# A minibinder against a chalcone isomerase domain-containing protein

The starting design was an 81-residue minibinder that laid its first strand alongside a strand of its target, a chalcone isomerase domain-containing protein from Gallaecimonas xiamenensis. All structures and effects on binding described here were computed by prediction, not measured.

Target sequence: MLLAALAGGAQAEPKLVISAGAQLRLAAAPTLVHSGPLLVYQYGDWSFSHEALQGDSFYQGVDLTGMEVPFVRSLFEPRLRQEFAPWLAALSEEQAQVLDITEANINHSKVGDMEVWSSYNPQARRGEAFIFIDQAVHRLSMKGGKAQFDELLSAISRR

Starting binder sequence: MIEIDGDSADDVDDLIDEVLDALKDYLDDDDDVELIYESGYEDVTEDSTILALNVLYKHKGENEKYVAVNVDNDIVNIYIE

Co-folded model of the target and the binder:
């Protein structure tokens, strides 16, 4: 019997480390990792980035500390804006438009105890996903195809 | 842009510790330095170590400063905004 000993232990396992408890196990190493204000992962004709959202990540001069989770949820669930002051509801509506989040392109899923809200616009080739871990929110922003976006989201796991 | 010296690491978690140490040396201060994790990449095999790390730091309550780190085996680059 010829069994090729798979070099499984020698497999590269490129990872995006989101936090101490969460990662993406990437199916392939990116062509380039651009080091700037954000890490950008380039794969030829598609790319994505990750950001850990802070209270000041949404608008310059506005501190949403303590409101990160409800604010991001309101991008996907507009009815939650009814509980906001009018100025905050307006910011949520504007940000959802900037991110191309619409009722027709939303998906909600769970990975263990992590919630994932996402949207994909095929005309703009734009995917936006938000990963809720405890009381922190992480953003994945992608330019590329739907299959690539789905594969990216399937890589989310605990570490 | 300021480039400082630092040591390599085996993964992102170890790199965070090395970057904190390098920042403390650069600031000449072991106290009042806080790191805020942003993002990290690792592609580590038996023969190759590639790491990237973005963090913010605060020193004595000052405005956050951006730190970008790249590791290619023994070659370590740490850039401060």
């Amino acid at each position: 019997m010829l069994l090729a000993a798979l070099a499984g232990g020698a497999q590269a396992e490129p990872k995006l480390v989101i936090s101490a408890g969460a990662q993406l196990r990437l199916a392939a190493a990116p062509t380039l990792v651009h080091s700037g204000p954000l890490l950008v992962y380039q794969y030829g004709d598609w790319s994505f980035s990750h950001e850990a959202l802070q209270g000041d990540s949404f608008y310059q001069g506005v501190d949403l500390t303590g409101m990160e989770v409800p604010f991001v949820r309101s991008l996907f669930e507009p009815r939650l804006r009814q509980e906001f002051a009018p100025w905050l509801a307006a910011l949520s509506e504007e940000q959802a438009q900037v991110l191309d989040i619409t009722e027709a392109n939303i998906n909600h899923s769970k990975v263990g105890d992590m919630e994932v809200w996402s949207s994909y616009n095929p005309q703009a080739r734009r995917g936006e996903a938000f990963i809720f871990i405890d009381q922190a929110v992480h953003r994945l922003s992608m330019k590329g195809g739907k299959a690539q976006f789905d594969e990216l989201l399937s890589a989310i796991s605990r570490r | 842009m300021i480039e400082i010296d630092g040591d390599s690491a085996d993964d992102v978690d170890d790199l965070i510790d090395e970057v904190l140490d390098a920042l403390k040396d650069y600031l000449d201060d072991d106290d009042d330095v806080e790191l805020i994790y942003e993002s990290g990449y690792e592609d580590v095999t038996e023969d190759s170590t590639i790491l990237a790390l973005n963090v913010l730091y605060k020193h004595k309550g000052e405005n956050e400063k951006y730190v970008a780190v790249n590791v290619d085996n023994d070659i370590v680059n740490i850039y401060i905004e």

The strands paired through backbone hydrogen bonds, binder Gly40 with target Val17 and binder Glu42 with target Lys15. Binder Tyr37 and Tyr41 rested against largely nonpolar target side chains. The binder's second and third strands covered the target from Gly36 to Leu39, while Asp13 in its helix formed a salt bridge with target Arg159.

Each design below was made from the working design, the best found up to that point, and compared with it. Replaced residues always belong to the binder.

## The paired strand

The first design changed Gly40, whose backbone bonded to target Val17, to Ala. This replacement was predicted to weaken binding greatly. The backbone bond survived, but the binder shifted. Its Ser39 and Tyr41 found new nonpolar neighbors, while its Val12 and Tyr37 lost their packing against target Val17 and the salt bridge to target Arg159 broke. Glycine has no side chain, and the strands probably approached too closely here to accept even a methyl group without moving.

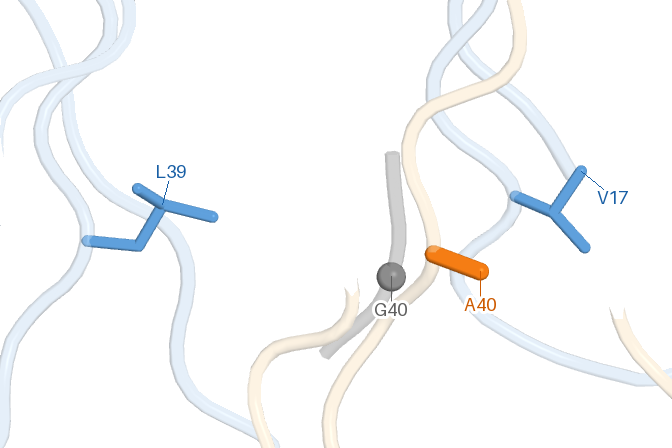
Gly40 to Ala near target Val17 and Leu39, with the old side chain in gray, the new one in orange and target residues in blue. In every panel, a dashed line is a polar contact in that particular model; only those that persist from model to model count as bonds in the text.

The next design combined Glu42 to Lys with Asn70 to His. Glu42 had paired with target Lys15 and lain against Val17, whereas Asn70 only grazed target Ser35. When these replacements were modeled, the complex was severely destabilized, and no reliable binding arrangement emerged. A positive charge beside target Lys15 may have been repelled, although the histidine could also have contributed.

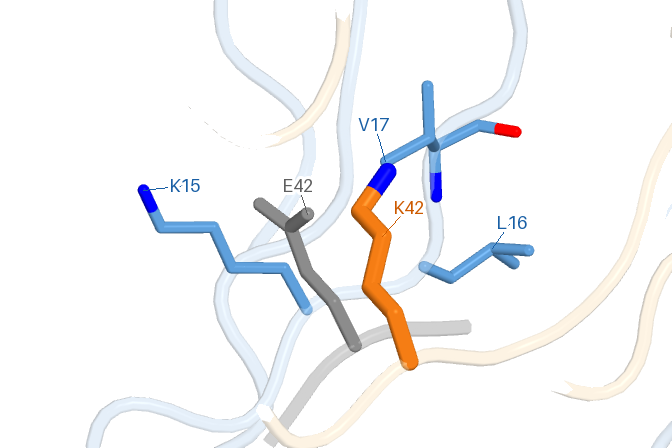
Glu42 to Lys, laid onto the earlier design's pose, with target Lys15, Leu16 and Val17.

Gly40 to Met was then made together with Tyr41 to Leu. Beside the glycine's backbone pairing, the tyrosine ring had sat among target Pro14, Leu26, Pro30, Val33 and Tyr41. The computed verdict was strongly detrimental, with the binder's position left uncertain. Methionine presumably crowded a site where alanine had already fared badly, and leucine may have filled the ring's place poorly.

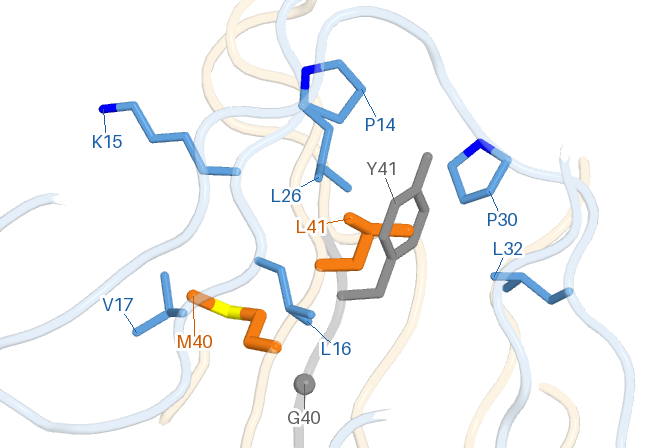
Gly40 to Met and Tyr41 to Leu, with target residues including Pro14, Val17, Leu26 and Pro30.

Another design paired Glu42 to Arg, again opposite target Lys15, with Leu53 to Asn, at a position lacking steady target contact. Affinity was expected to fall sharply, and the complex could not be modeled with confidence. Both positive residues tried at position 42 had now fared badly, consistent with repulsion by target Lys15. Neither was tested alone, however, and losing a leucine could have disturbed the binder's own fold.

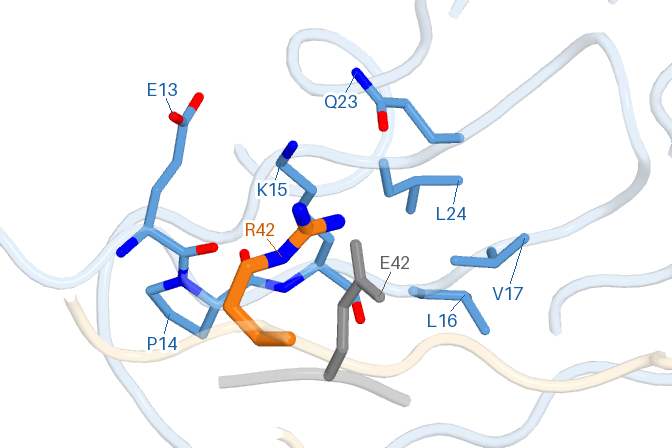
Glu42 to Arg, laid onto the earlier design's pose, with target residues including Pro14, Lys15 and Val17.

Tyr37 to Val and Tyr66 to His came next. Tyr37 had stretched along target Val17, Ile18 and Ser19, hydrogen bonding to the Val17 backbone. Tyr66 had covered target Gly36 and Pro37, bonding to the Gly36 backbone. The pair was predicted to weaken binding greatly and yielded no dependable pose. Tyrosine offers a broad ring and a distant hydroxyl group, and the shorter substitutes probably could not supply both, though their separate effects remained unknown.

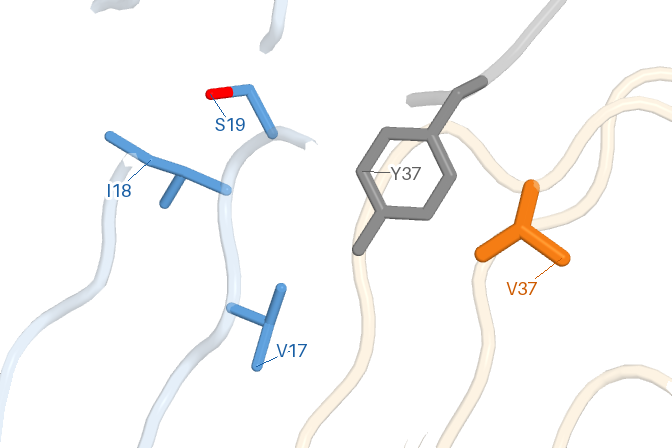
Tyr37 to Val beside target Val17, Ile18 and Ser19.

Farther along the strand, Asp43, which touched target Pro14, was changed to Tyr. When this replacement was modeled, the complex was stabilized. The tyrosine kept the Pro14 contact and extended to target Ala12, Glu13 and Ala29. An aromatic ring likely suited these proline and alanine surfaces better than a short, charged carboxylate that prefers water. This became the working design.

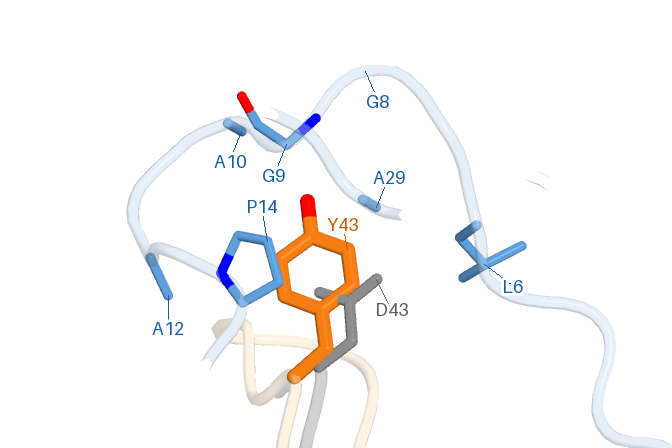
Asp43 to Tyr, with target residues including Ala12, Pro14 and Ala29.

The following design changed Tyr41 to Glu and Ile50 to Pro. Tyr41 had occupied the nonpolar patch around target Leu26 and Val33, while Ile50 brushed target Leu3, Ala4 and Leu6. The prediction judged the pair highly detrimental and gave no trustworthy placement. Burying a charge among nonpolar groups is costly, and proline lacks the backbone amide hydrogen that strands use for pairing, so either replacement could have been responsible.

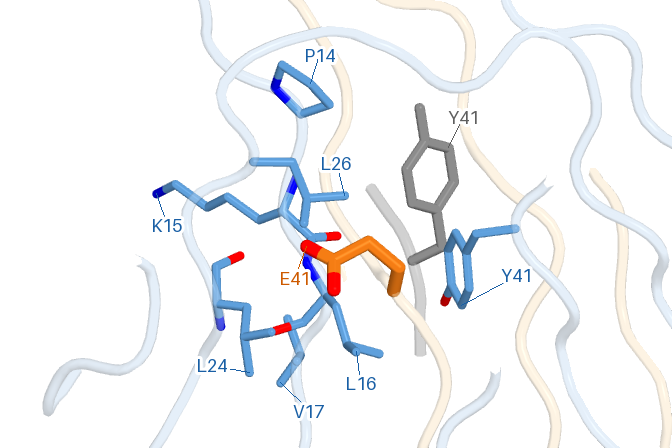
Tyr41 to Glu, laid onto the earlier design's pose, with target residues including Pro14, Leu26 and Tyr41.

## In and around the binder's sheet

In the fourth strand, Tyr79 lay against target Met1 and was changed to Leu. The expected affinity dropped steeply. Leucine made no lasting target contact, and binder Asn70 lost a hydrogen bond that it made to target Ser35 in the working design, although binder Glu42 gained a salt bridge with target Lys15. The ring may have supported this side of the sheet, but the contacts only partly explained so large a loss.

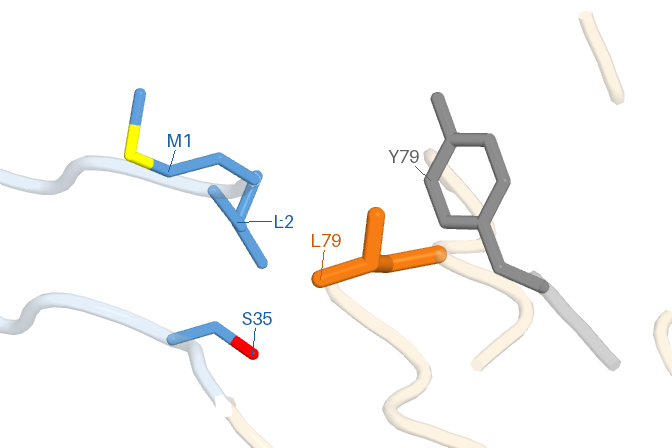
Tyr79 to Leu, with target Met1, Leu2 and Ser35.

Ser39, which touched and hydrogen bonded to target His50, was next changed to Thr. This was predicted to weaken binding substantially. Threonine kept those contacts and added a bond to the backbone of target Val17, and the Glu42 salt bridge appeared again. However, binder Tyr37 lost its hold on Val17, and binder Ala52 parted from target Leu39. The extra methyl group probably crowded a tight junction, showing how a conservative replacement can gain a bond yet unsettle its neighbors.

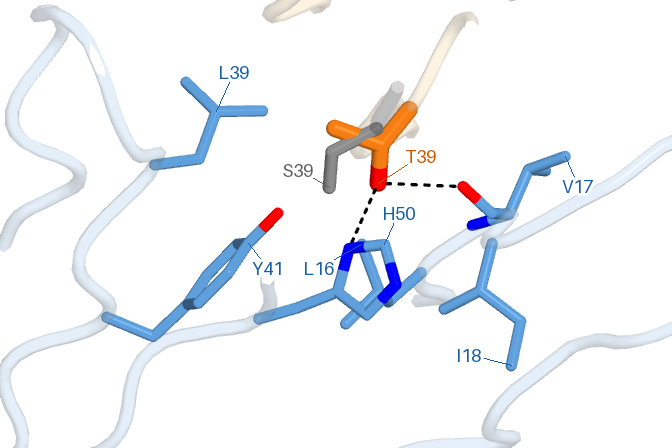
Ser39 to Thr, with target residues including Val17, Leu39 and His50.

Glu46, a loop residue with no persistent target contact, was changed to Tyr. In the model, the complex was destabilized. The tyrosine found no partner either. Some contacts appeared elsewhere, around target Lys15 and Ser35, but the binder's Tyr37, Ala52 and Asn70 lost their respective contacts with target Val17, Leu39 and Ser35. The cause of these distant changes was unclear.

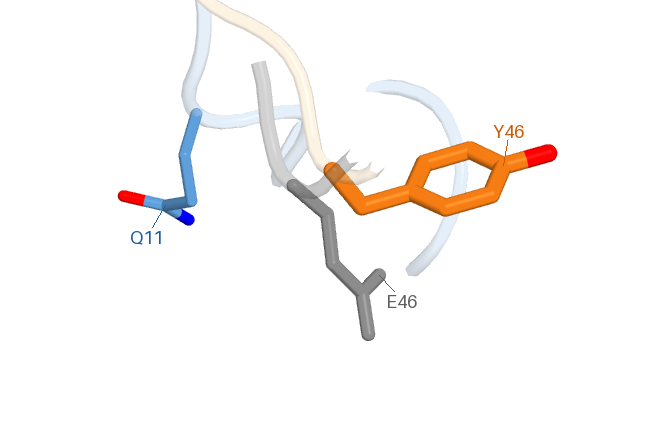
Glu46 to Tyr, with target Gln11.

Val44 to Tyr was combined with Val69 to Ser. These valines had only skimmed target Ala12 and Ser35, respectively. The computed verdict was detrimental. Tyrosine merely grazed target Gln11 and Ala12, and serine made no steady contact. Despite new bonds to target His50 and Lys15, binder Val12 left target Val17 and binder Asn70 lost its bond to Ser35. Valine favors strands, so either replacement may have loosened the sheet.

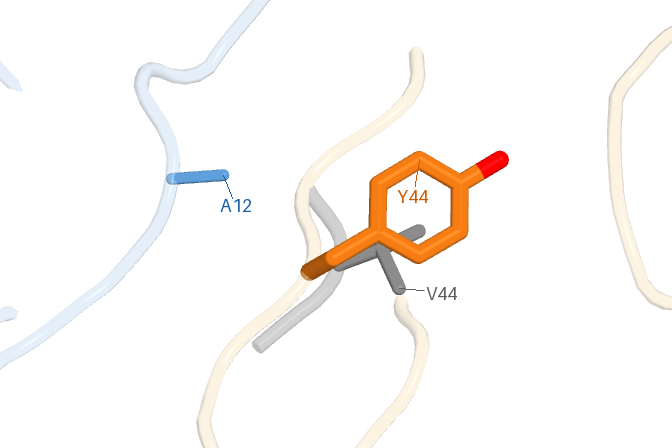
Val44 to Tyr, with target Ala12.

Tyr43, which spanned target Ala12, Glu13, Pro14 and Ala29, was then changed to Arg. Affinity was expected to decrease. Arginine still reached Pro14 and Ala29, but lost the other contacts and formed no salt bridge with Glu13. Since tyrosine outperformed both aspartate and arginine, the site appeared to favor a broad ring over a charge of either sign.

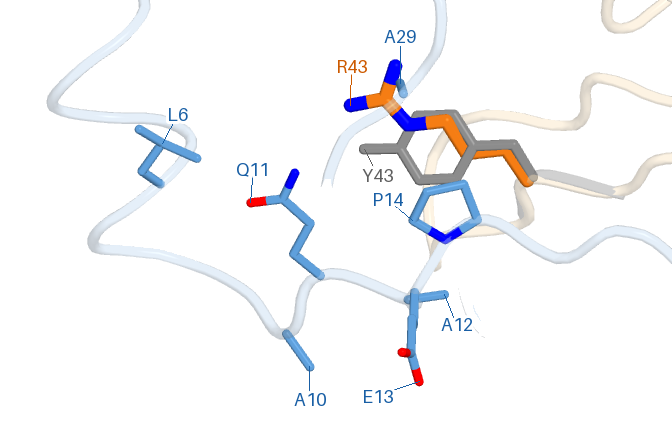
Tyr43 to Arg, with target residues including Ala12, Glu13, Pro14 and Ala29.

## The second strand and the edge near target Ser19

Ala52 to Leu was made with Leu56 to Ser. Ala52 had touched target Leu39, while Leu56 had no regular partner on the target. Together the replacements were predicted to improve binding. Leu52 retained Leu39 and also reached target Val33, whereas Ser56 stayed out of contact. Fuller nonpolar packing at position 52 was the plausible explanation, though no design separated the two effects. Both were carried into the working design alongside Tyr43.

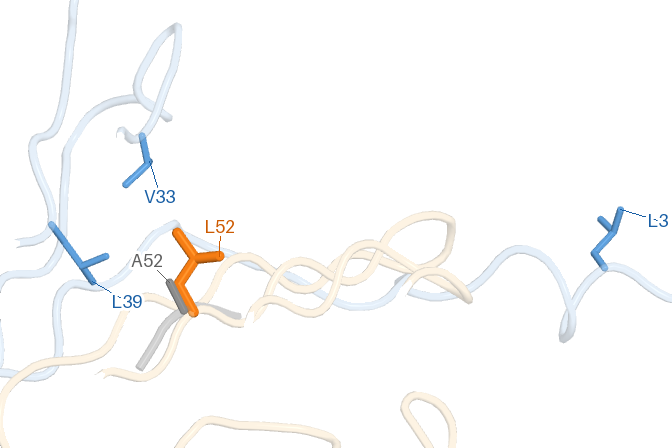
Ala52 to Leu, with target Leu3, Val33 and Leu39.

Glu38, by now only lightly touching target Ile18, His50, Ala52 and Gln54, was changed to Tyr. The modeled complex was destabilized, and the binder shifted. The new ring lay against target Val17 and Ser19 and bonded to the backbones of Ser19 and Ala20. Meanwhile, binder Tyr37 moved toward target Ala52, giving up Val17 and Ile18. The adjacent tyrosines seemed to compete for one surface.

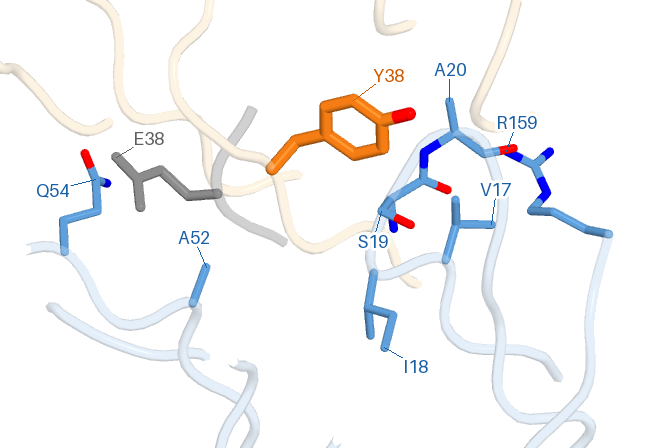
Glu38 to Tyr, with target residues including Val17, Ile18, Ser19 and Ala20.

Lys58, which made no sustained contact with the target, was changed to Arg. The prediction found this strongly detrimental. Arginine also stayed clear of the target, and the only contact lost was the hydrogen bond from binder Asn54 to the target Gly36 backbone. With the charge unchanged, the size of the effect had no evident explanation.

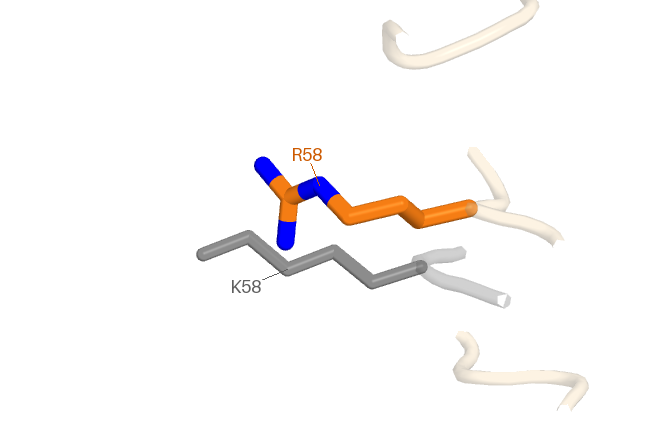
Lys58 to Arg, with no target residue close enough to be drawn.

Glu38 to Tyr, at the lightly engaged position near target Ile18, was then combined with Tyr66 to Lys, replacing the ring that bonded to target Gly36 and rested on Pro37. The expected affinity fell. Tyr38 occupied target Val17 through Ala20, binder Tyr37 moved to target Ala52 and Gln54, and Lys66 made no steady contact. Because Tyr38 alone had been unfavorable, the loss could not be assigned to the lysine.

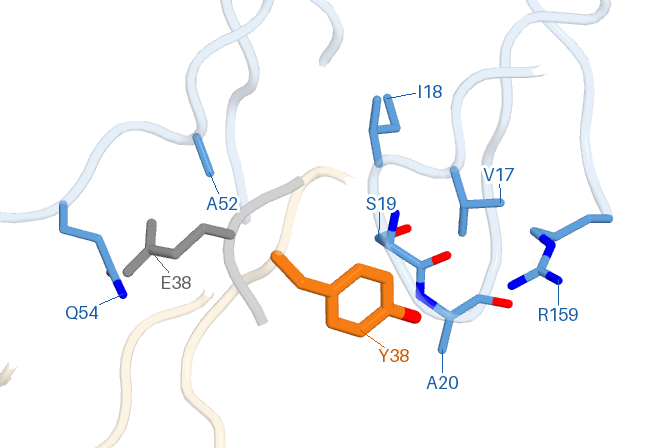
Glu38 to Tyr in the design carrying Lys66, with target residues including Val17, Ser19 and Gln54.

Asn54, which bonded to the backbone of target Gly36 and lay against Leu39, was changed to Val. This was predicted to weaken binding. Valine preserved the Leu39 contact but could not make the side-chain hydrogen bond, and binder Glu42 lost its packing against target Lys15. The target's loop backbone here probably needed a polar partner.

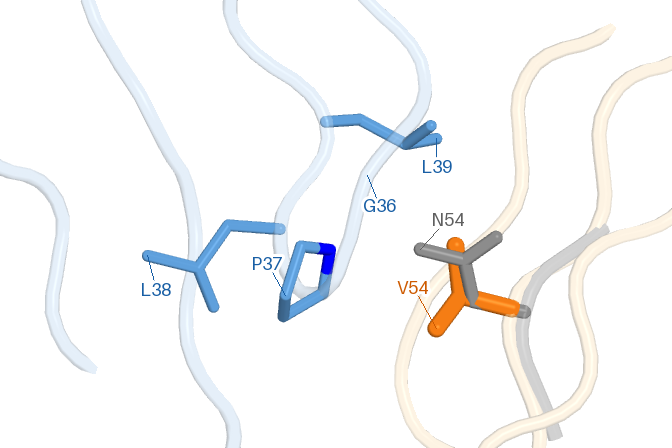
Asn54 to Val beside target Gly36, Pro37, Leu38 and Leu39.

Glu38 to Tyr was also paired with Lys58 to Arg, the original residues having had glancing contact and no steady contact, respectively. When the pair was modeled, the complex was greatly destabilized. Tyr38 reached target Ser19 and Ala20, Arg58 remained unengaged, and binder Tyr37 again lost target Val17 and Ile18, although binder Glu42 gained its salt bridge. Each replacement had been unfavorable alone, and neither appeared to compensate for the other.

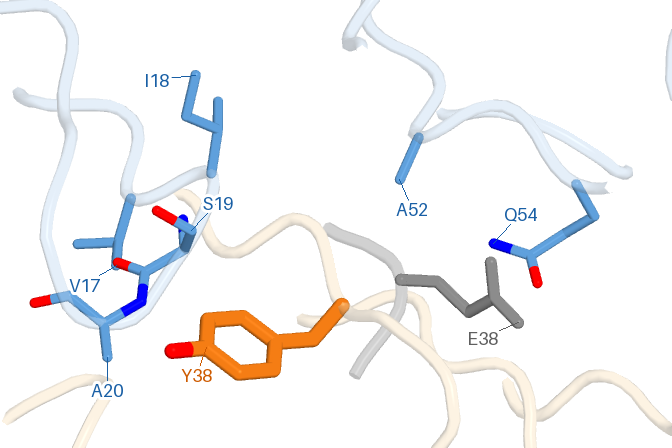
Glu38 to Tyr in the design carrying Arg58, with target residues including Ile18, Ser19 and Ala20.

## The whole interface

The best design overall carried Asp43 to Tyr, Ala52 to Leu and Leu56 to Ser. It was predicted to bind better than the starting design, with a confidently modeled interface.

Final binder sequence: MIEIDGDSADDVDDLIDEVLDALKDYLDDDDDVELIYESGYEYVTEDSTILLLNVSYKHKGENEKYVAVNVDNDIVNIYIE

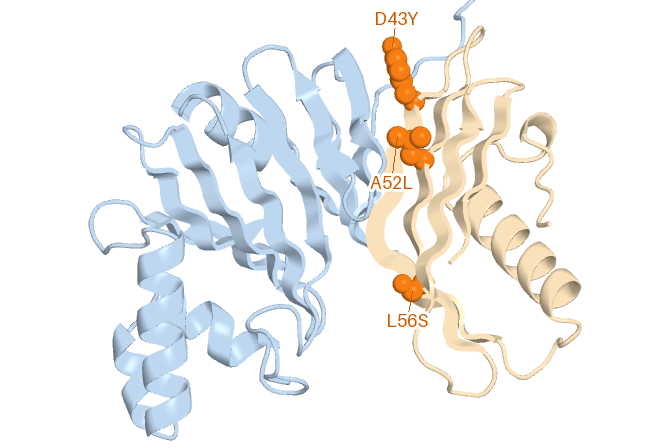
The final complex, with the target in pale blue, the binder in pale orange and the side chains that differ from the start as orange spheres.

The predictions favored a binder strand paired closely with target Lys15 and Val17, with serine at position 39 and glycine at 40 leaving room for that approach. Aromatic side chains flanked the pairing: Tyr37 along target Val17 to Ser19, Tyr41 in the patch around target Leu26 and Val33, and Tyr43 over target Pro14 and Ala29. Glutamate remained the preferred residue at 42, beside target Lys15. On the neighboring strands, the favored design set a larger nonpolar residue at 52 against target Val33 and Leu39, and offered the target Gly36 backbone hydrogen bonds from Asn54 and Tyr66. The support for positions 37, 41, 42, 52 and 66 came from contacts and paired replacements, and was therefore less direct.

The predictions disfavored added bulk at 39 or 40, a competing tyrosine at 38, charge at 43, a nonpolar residue at 54 and, less certainly, positive charge at 42 or any charge at 41. They also favored keeping the peripheral Glu46, Lys58 and Tyr79. New contacts tended to help only when the established ones, especially those with target Val17, stayed in place.